# Shaping a nanobody to UDP-N-acetyl-D-mannosamine dehydrogenase

A phenylalanine on a strand, with lysines and acidic residues in the loops nearby, marks the binding site on this UDP-N-acetyl-D-mannosamine dehydrogenase from Pseudogracilibacillus auburnensis. The binder is a 113-residue nanobody. Every structure and binding effect described here is computed, not measured.

Target sequence, possibly one domain of the enzyme: MPTHVLKRIRDIMREHNIKDISKVGLYGLTYKENVDDTRESPTLQILERMDEHLAFGVKVFDPFVKERIVDHQFKNFEDFINEIEILVIMVGHDHIKNNMELIKDKFILDTRNICTFEGTYKL

Starting nanobody: QVQLVESGGGLVQPGRSLRLSCAASGYSIKDYRIAWYRQAPGKQRELVASIGSRGRTNYADSVKGRFTISRDNGKNTVYLQMNSLKPEDTAVYYCNVVNRGYWGQGTQVTVSS

Predicted starting complex, target first:
């Protein structure tokens, strides 16, 4: 799973000539929606793999995880969204379902099949 | 329903210019990223340029410096100014509203002596 998500991110970056990994944002740090529990988090596994490949600077946000546990973790969703071009939805919190207006302009990799947009990227 | 109408294609000589338009109807495009793609016969569709809702642009390396994407939200339209056209720019050009999955039928651009 982490390797496949990373491949999809790189494919999207190449397609749109986005060379800076800091334009990629991972949404969700928990193992399931609407909780604050980060045990077995797929996103933490992806971040570990990015570190192994020296791909630093990816941005992270989760509305339920208030404590900073990773580098480049945002507390404010709008600040997070304004800093990225590619949004990777790792967890389908109700929060993002209620904020779909703010993500319309992003290239979206929807790993949770929660977007009703046509033309989003899937795994 | 969103309809996208591309126009401005044609046959031109190398070194000349064309301006493509993508007019959207049935929906406002102001909050969406709009992209131009092209596809030559026997080749995969490739990105040409895109422009975000706040005006941030991306260009394929092969067109950077020659093509300019712009938008006029008041006219619900996106433009592609294509300067210094080369034979390798020959393709059908499509516009797309990102995250809407809608594509126009395309407009043919042919660059030939």
């Amino acid at each position: 799973m982490p390797t496949h998500v990373l491949k999809r991110i790189r494919d999207i970056m190449r397609e749109h000539n986005i060379k800076d990994i800091s334009k990629v944002g991972l949404y969700g740090l928990t193992y399931k929606e609407n909780v604050d529990d980060t045990r077995e988090s797929p996103t933490l596994q992806i971040l570990e793999r990015m570190d192994e490949h020296l791909a630093f600077g990816v941005k992270v946000f989760d509305p339920f995880v208030k404590e900073r546990i990773v580098d480049h973790q945002f507390k404010n969703f709008e600040d997070f969204i304004n800093e990225i071009e590619i949004l990777v939805i790792m967890v389908g919190h109700d929060h993002i379902k209620n904020n779909m207006e703010l993500i319309k302009d992003k290239f979206i990799l929807d790993t949770r099949n929660i977007c009703t947009f046509e033309g989003t990227y899937k795994l | 329903q969103v309809q996208l109408v591309e126009s401005g294609g044609g046959l031109v000589q190398p070194g000349r210019s064309l301006r493509l338009s993508c007019a959207a109807s049935g929906y406002s495009i102001k909050d969406y990223r709009i992209a131009w793609y092209r596809q030559a016969p026997g080749k995969q569709r490739e990105l040409v340029a895109s422009i975000g809702s706040r005006g941030r642009t991306n260009y394929a390396d092969s067109v950077k410096g020659r093509f300019t994407i712009s938008r006029d939200n008041g006219k619900n339209t996106v433009y592609l100014q294509m300067n210094s056209l080369k034979p390798e720019d020959t393709a059908v050009y499509y516009c797309n509203v990102v995250n809407r999955g809608y594509w126009g039928q395309g407009t043919q651009v042919t660059v030939s002596s």

Residues are numbered sequentially along each chain, not by an antibody scheme. The phenylalanine is the target's F107, and the binder's R33 and V98 rest against it. Each trial mutates the parent sequence, meaning the best design so far.

## Trial 1: Y59->R and V98->Y

Y59->R in CDR2 and V98->Y in CDR3 together bring a large predicted loss. In the parent sequence, Y59 hydrogen-bonds through its backbone to the target's N17, and V98 lies against F107. The variant cannot be placed reliably. Tyrosine may be too bulky for the valine's space, but the arginine could also be responsible.

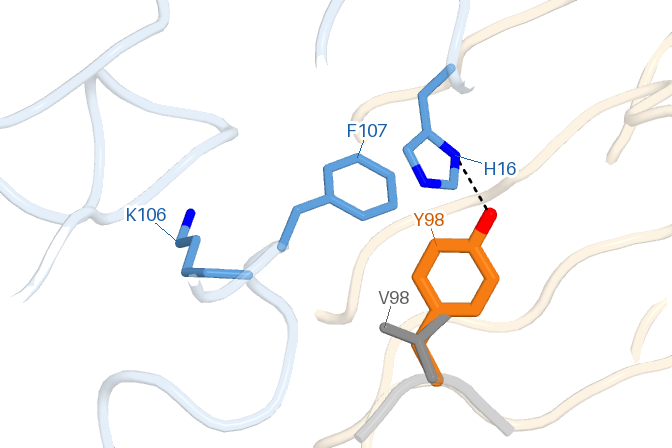
V98->Y beside the target's H16, K106 and F107, with the old side chain gray, the new one orange and target residues blue. In every panel, a dashed line is a polar contact in that particular model; a bond that most other predictions lack is treated as absent in the text.

## Trial 2: Y32->D

With Y32->D in CDR1, the nanobody is expected to be a weaker binder. The tyrosine leans on the target's K104, whose long hydrocarbon stem suits an aromatic ring. Aspartate offers a complementary charge but much less surface. Its position is uncertain here, so lost packing is only a plausible cause.

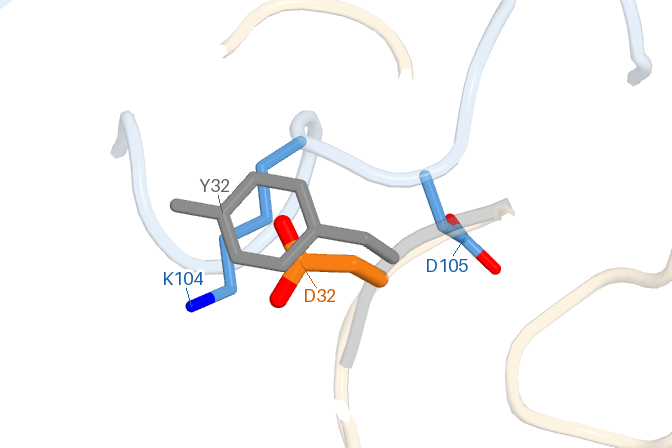
Y32->D near the target's K104 and D105.

## Trial 3: Y32->I and S53->D

Pairing Y32->I with S53->D in CDR2 is predicted to destabilize the complex greatly. The first removes the ring from K104. The second replaces a serine whose backbone and side chain hydrogen-bond to the target's D105. No dependable pose emerges, although repulsion between the new aspartate and D105 is a reasonable suspect.

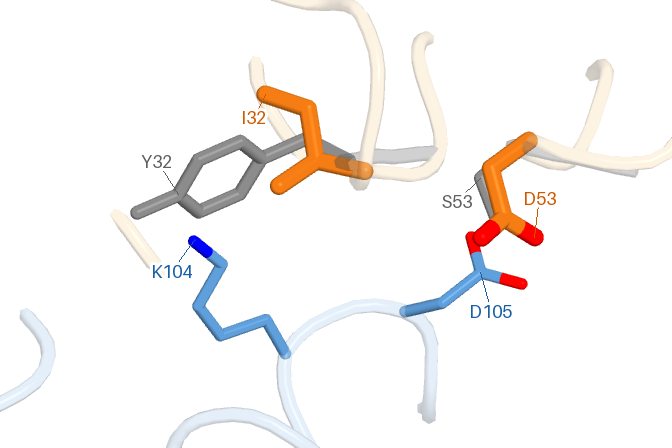
S53->D and Y32->I, overlaid on the parent sequence's pose, with the target's K104 and D105.

## Trial 4: D31->T

D31->T in CDR1 gives a predicted loss. The aspartate touches the target's K104 and forms a salt bridge with it, which neutral threonine cannot do. This suggests that the charge is useful, though the variant's geometry is too uncertain to confirm it.

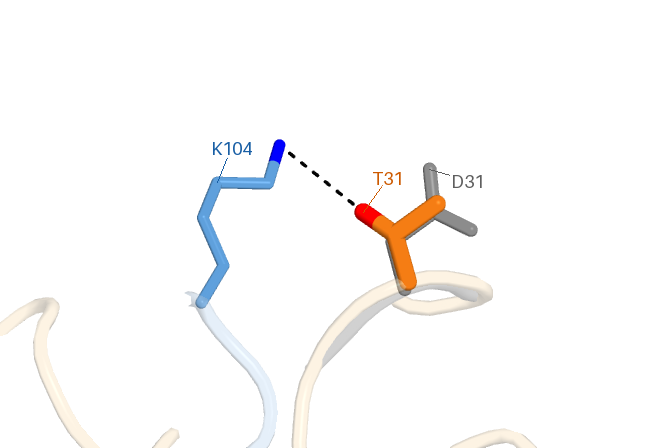
D31->T next to the target's K104.

## Trial 5: N99->W

The CDR3 mutation N99->W is expected to make a much weaker binder. N99 hydrogen-bonds to the target's backbone at K104 and K106, lies against F117 and pairs backbone to backbone with E118. Such a closely surrounded position probably has no room for tryptophan, and the model finds no convincing placement.

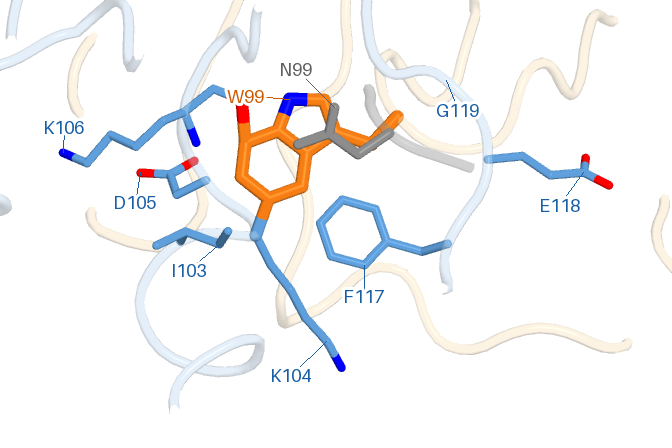
N99->W among the target's I103, K104, D105, K106, F117, E118 and G119.

## Trial 6: G52->S and R100->E

Combining G52->S in CDR2 with R100->E in CDR3 yields a predicted gain, and both are carried forward. Position 52 only grazes the target's D105 before and after. Position 100 gives up its backbone hydrogen bond with E118 and sits lightly by the target's F117, E118 and G119. Meanwhile the binder's N99 gains a backbone hydrogen bond with G119. A better-seated CDR3 may explain the result, but neither mutation is tested alone.

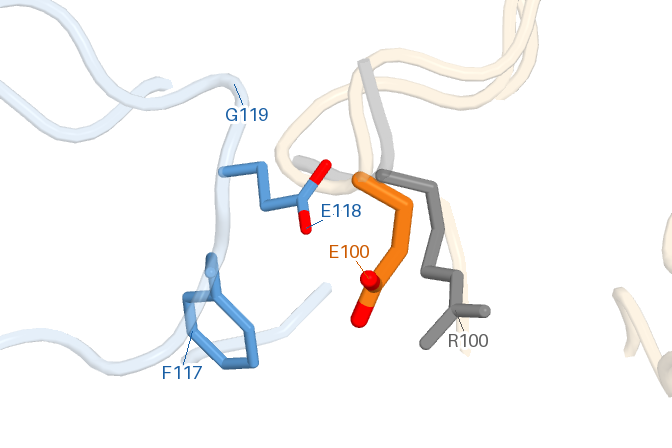
R100->E alongside the target's F117, E118 and G119.

## Trial 7: N58->L

N58->L in CDR2 is predicted to stabilize the complex and joins the parent sequence. The asparagine hydrogen-bonds to the target's E85, whereas leucine settles against I18 and F107. Covering these nonpolar side chains is apparently worth more than a polar contact that must compete with water.

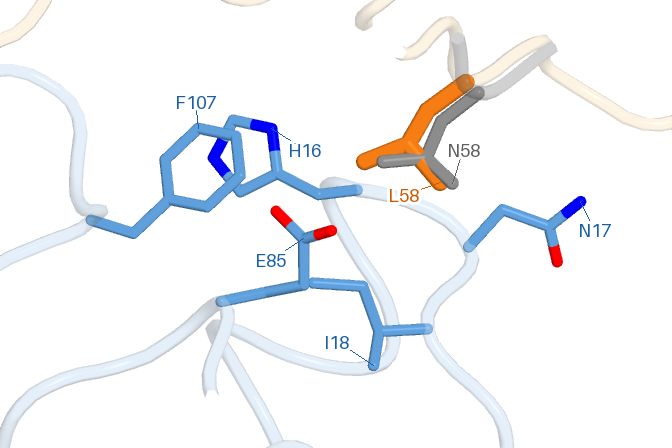
N58->L with the target's H16, N17, I18, E85 and F107.

## Trial 8: D31->T and E100->Q

A weaker binder is expected from D31->T with E100->Q. By now D31 touches K104 without a salt bridge and lies near the like-charged E101 of the target. Threonine removes that repulsion and hydrogen-bonds to K104, while Q100 keeps the glutamate's light contacts. These changes do not explain the result, although the binder's N99 does lose contact with the target's T120.

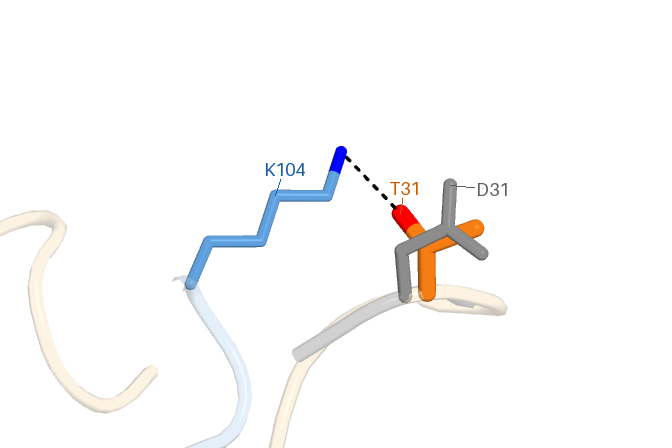
D31->T beside the target's K104.

## Trial 9: Y32->S and E100->R

Y32->S and the reversion E100->R produce a predicted loss. Serine only brushes the target's K104 and D105, in place of the tyrosine's packing. R100 recovers its backbone hydrogen bond with E118, but N99 loses its bond with G119, reversing the exchange in trial 6. Either loop could account for the decline.

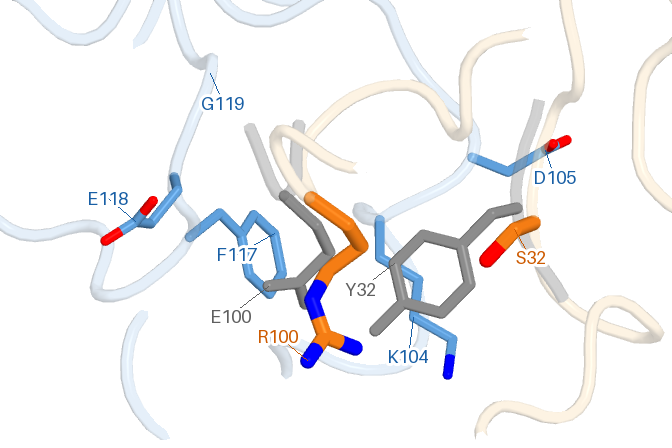
Y32->S and E100->R with the target's K104, D105, F117, E118 and G119.

## Trial 10: D31->T and Y32->D

Together, D31->T and Y32->D leave predicted binding about the same, and the parent sequence stays. T31 makes only faint contact, but D32 forms a salt bridge with the target's K104, and the binder's Y27 hydrogen-bonds to that lysine too. The binder's R33 rearranges against D105, and N99 loses contact with T120.

Each mutation alone is a predicted loss in the starting design. Moving the acid along by one position may compensate better than adding or removing one, though the parent sequence has also changed.

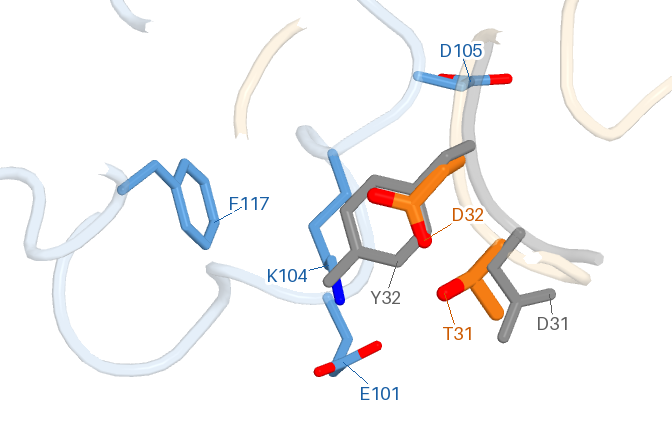
D31->T and Y32->D near the target's E101, K104, D105 and F117.

## Trial 11: D31->N

On its own, D31->N is predicted to destabilize the complex. Asparagine keeps the aspartate's shape without its charge, and it only skims the target's E101, K104 and D105. The aspartate's closer contact with K104 seems to outweigh its unfavorable proximity to E101.

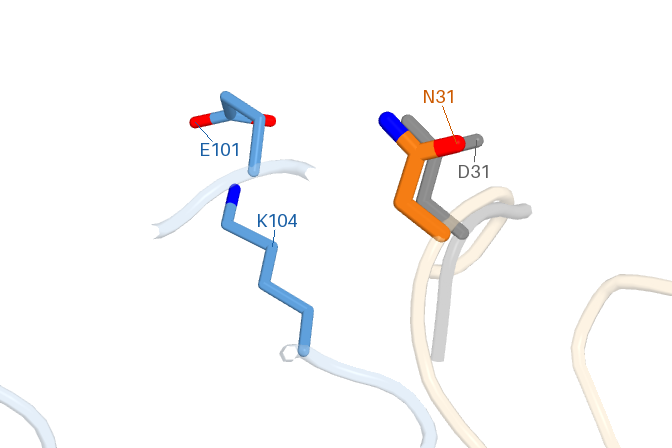
D31->N with the target's E101 and K104.

## Trial 12: R54->L and E100->A

A large predicted loss follows R54->L in CDR2 with E100->A. R54 only lightly meets the target's N82 and D105 in this parent sequence, and leucine makes no lasting contact. A100 retains just a faint touch on E118. The binder's N99 also loses its packing against I108 and its backbone bond with G119, so the cost may lie partly in a loosened CDR3.

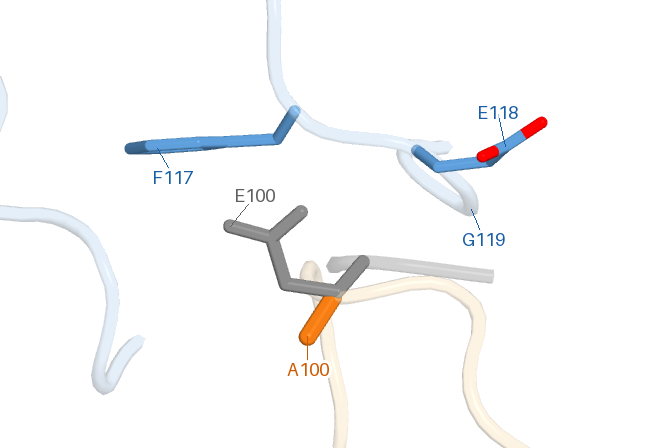
E100->A by the target's F117, E118 and G119.

## Trial 13: Y32->T and N99->D

The variant with Y32->T and N99->D is expected to be a far weaker binder. Threonine removes the ring from K104. N99 lies against the target's I108, F117 and T120 and hydrogen-bonds to the backbone of K104 and K106. Aspartate cannot donate side-chain hydrogen bonds and would bring a charge among nonpolar neighbors. That is a likely penalty, but the pose is unreliable and both mutations may contribute.

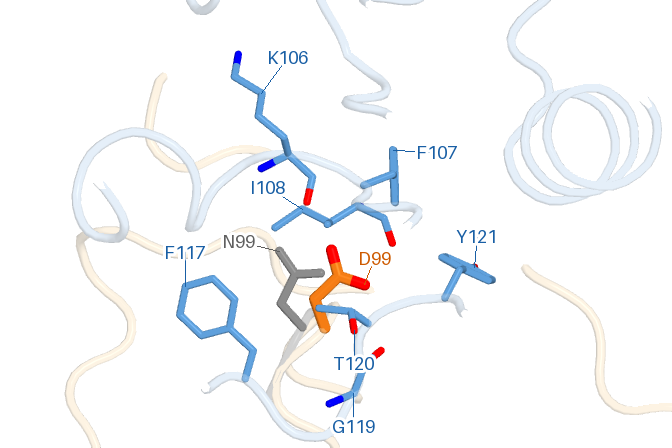
N99->D, overlaid on the parent sequence's pose, amid the target's K106, F107, I108, F117, G119, T120 and Y121.

## Trial 14: S52->H and Y59->S

S52->H and Y59->S, both in CDR2, are predicted to destabilize the complex. Histidine presses against the target's D105 and hydrogen-bonds to it, where serine hardly reaches. However, the binder's R33 and S53 lose their backbone hydrogen bonds to D105, so the new contact may displace better ones. S59 preserves the backbone bond to N17, though losing the tyrosine ring could carry its own cost.

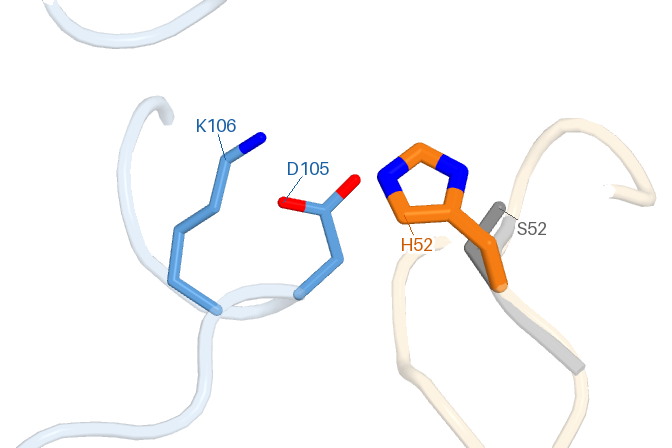
S52->H facing the target's D105 and K106.

## Trial 15: Y32->K and L58->M

For Y32->K with L58->M, the predicted loss is large. Lysine puts a positive charge where tyrosine meets the target's K104. Methionine replaces the branched leucine on I18 and F107 with a more flexible chain. Charge repulsion seems the likelier problem, but there is no trustworthy pose and the effects cannot be separated.

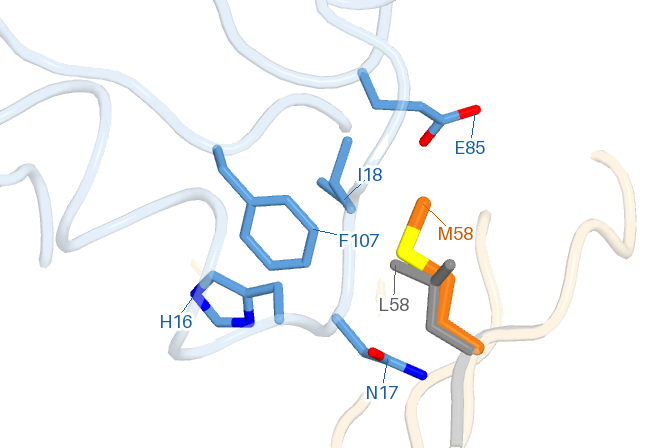
L58->M near the target's H16, N17, I18, E85 and F107.

## Trial 16: S53->G and N99->I

S53->G with N99->I is expected to give a stronger binder, and both enter the parent sequence. Glycine gives up the serine's hydrogen bonds to the target's D105, while the binder's R33 and S52 close against that residue and R33 hydrogen-bonds to its backbone.

Isoleucine forgoes the asparagine's bonds to K104, K106 and E118. It nestles against the target's K104, I108 and F117 and keeps the backbone bond with G119. A compact nonpolar side chain plausibly fits here better than tryptophan or aspartate, although the credit belongs to the pair.

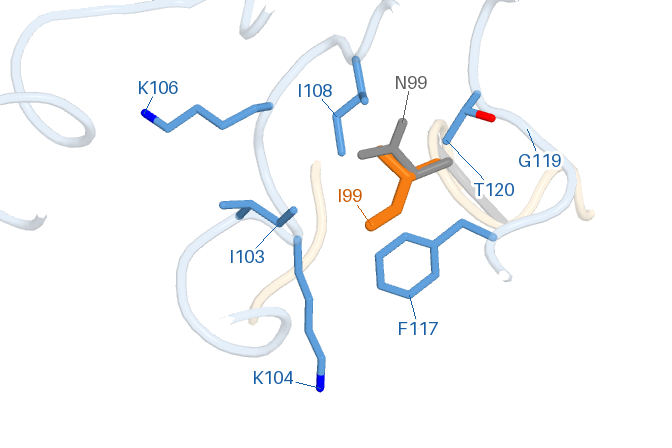
N99->I among the target's I103, K104, K106, I108, F117, G119 and T120.

## Trial 17: R54->I and V98->E

R54->I with V98->E is predicted to destabilize the complex severely. R54 now hydrogen-bonds to the target's N82 and forms a salt bridge with D105, despite the nearby positive K106. Isoleucine can do neither, and glutamate puts a charge where valine covers F107. Both look chemically ill suited, though the variant's placement is too doubtful to show which matters more.

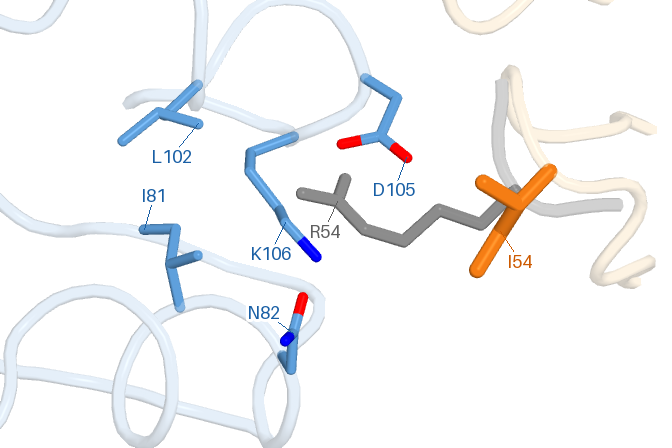
R54->I, overlaid on the parent sequence's pose, with the target's I81, N82, L102, D105 and K106.

## The resulting design

The best design comes from trial 16 and carries G52->S, S53->G, N58->L, N99->I and R100->E. It is expected to be a much stronger binder than the starting nanobody, and its interface is modelled with confidence.

Final sequence: QVQLVESGGGLVQPGRSLRLSCAASGYSIKDYRIAWYRQAPGKQRELVASISGRGRTLYADSVKGRFTISRDNGKNTVYLQMNSLKPEDTAVYYCNVVIEGYWGQGTQVTVSS

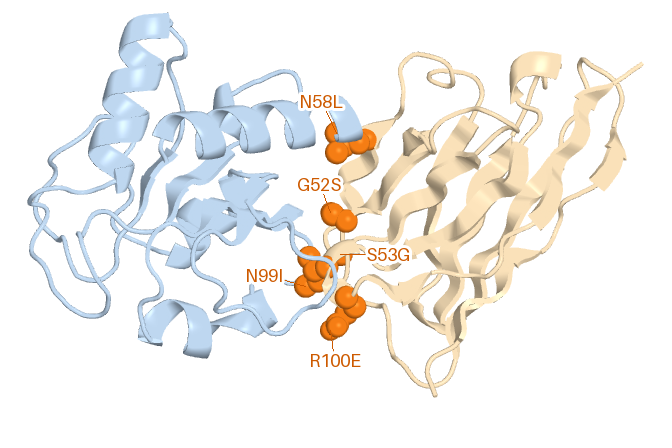
The whole final complex, with the target pale blue, the binder pale orange and side chains that differ from the start as orange spheres.

## What this target wants from a binder

The predictions favor medium-sized nonpolar side chains at the center of the site. The binder's L58 and V98 cover the target's F107, with L58 also reaching I18, and I99 fits against K104, I108 and F117. Leucine at 58 has the clearest support, because its predicted gain comes from a single mutation.

Around this core, the modelled interface relies on polar partners. The binder's R33, R54 and R56 engage the target's E85 and D105, while framework residues Y37 and D61 meet E15, N17 and K19. Near the target's K104, the predictions favor D31 with Y32, although T31 with D32 fares about as well. They also favor small residues at binder positions 52 and 53 and glutamate at 100, on evidence from paired mutations.

The changes to avoid, by the same predictions, are bulky or acidic residues at binder positions 98 and 99, an acid at 53 facing the target's D105, a lysine at 32 facing K104, and nonpolar replacements for R54. Most of these warnings come from paired mutations with uncertain poses, so they are provisional.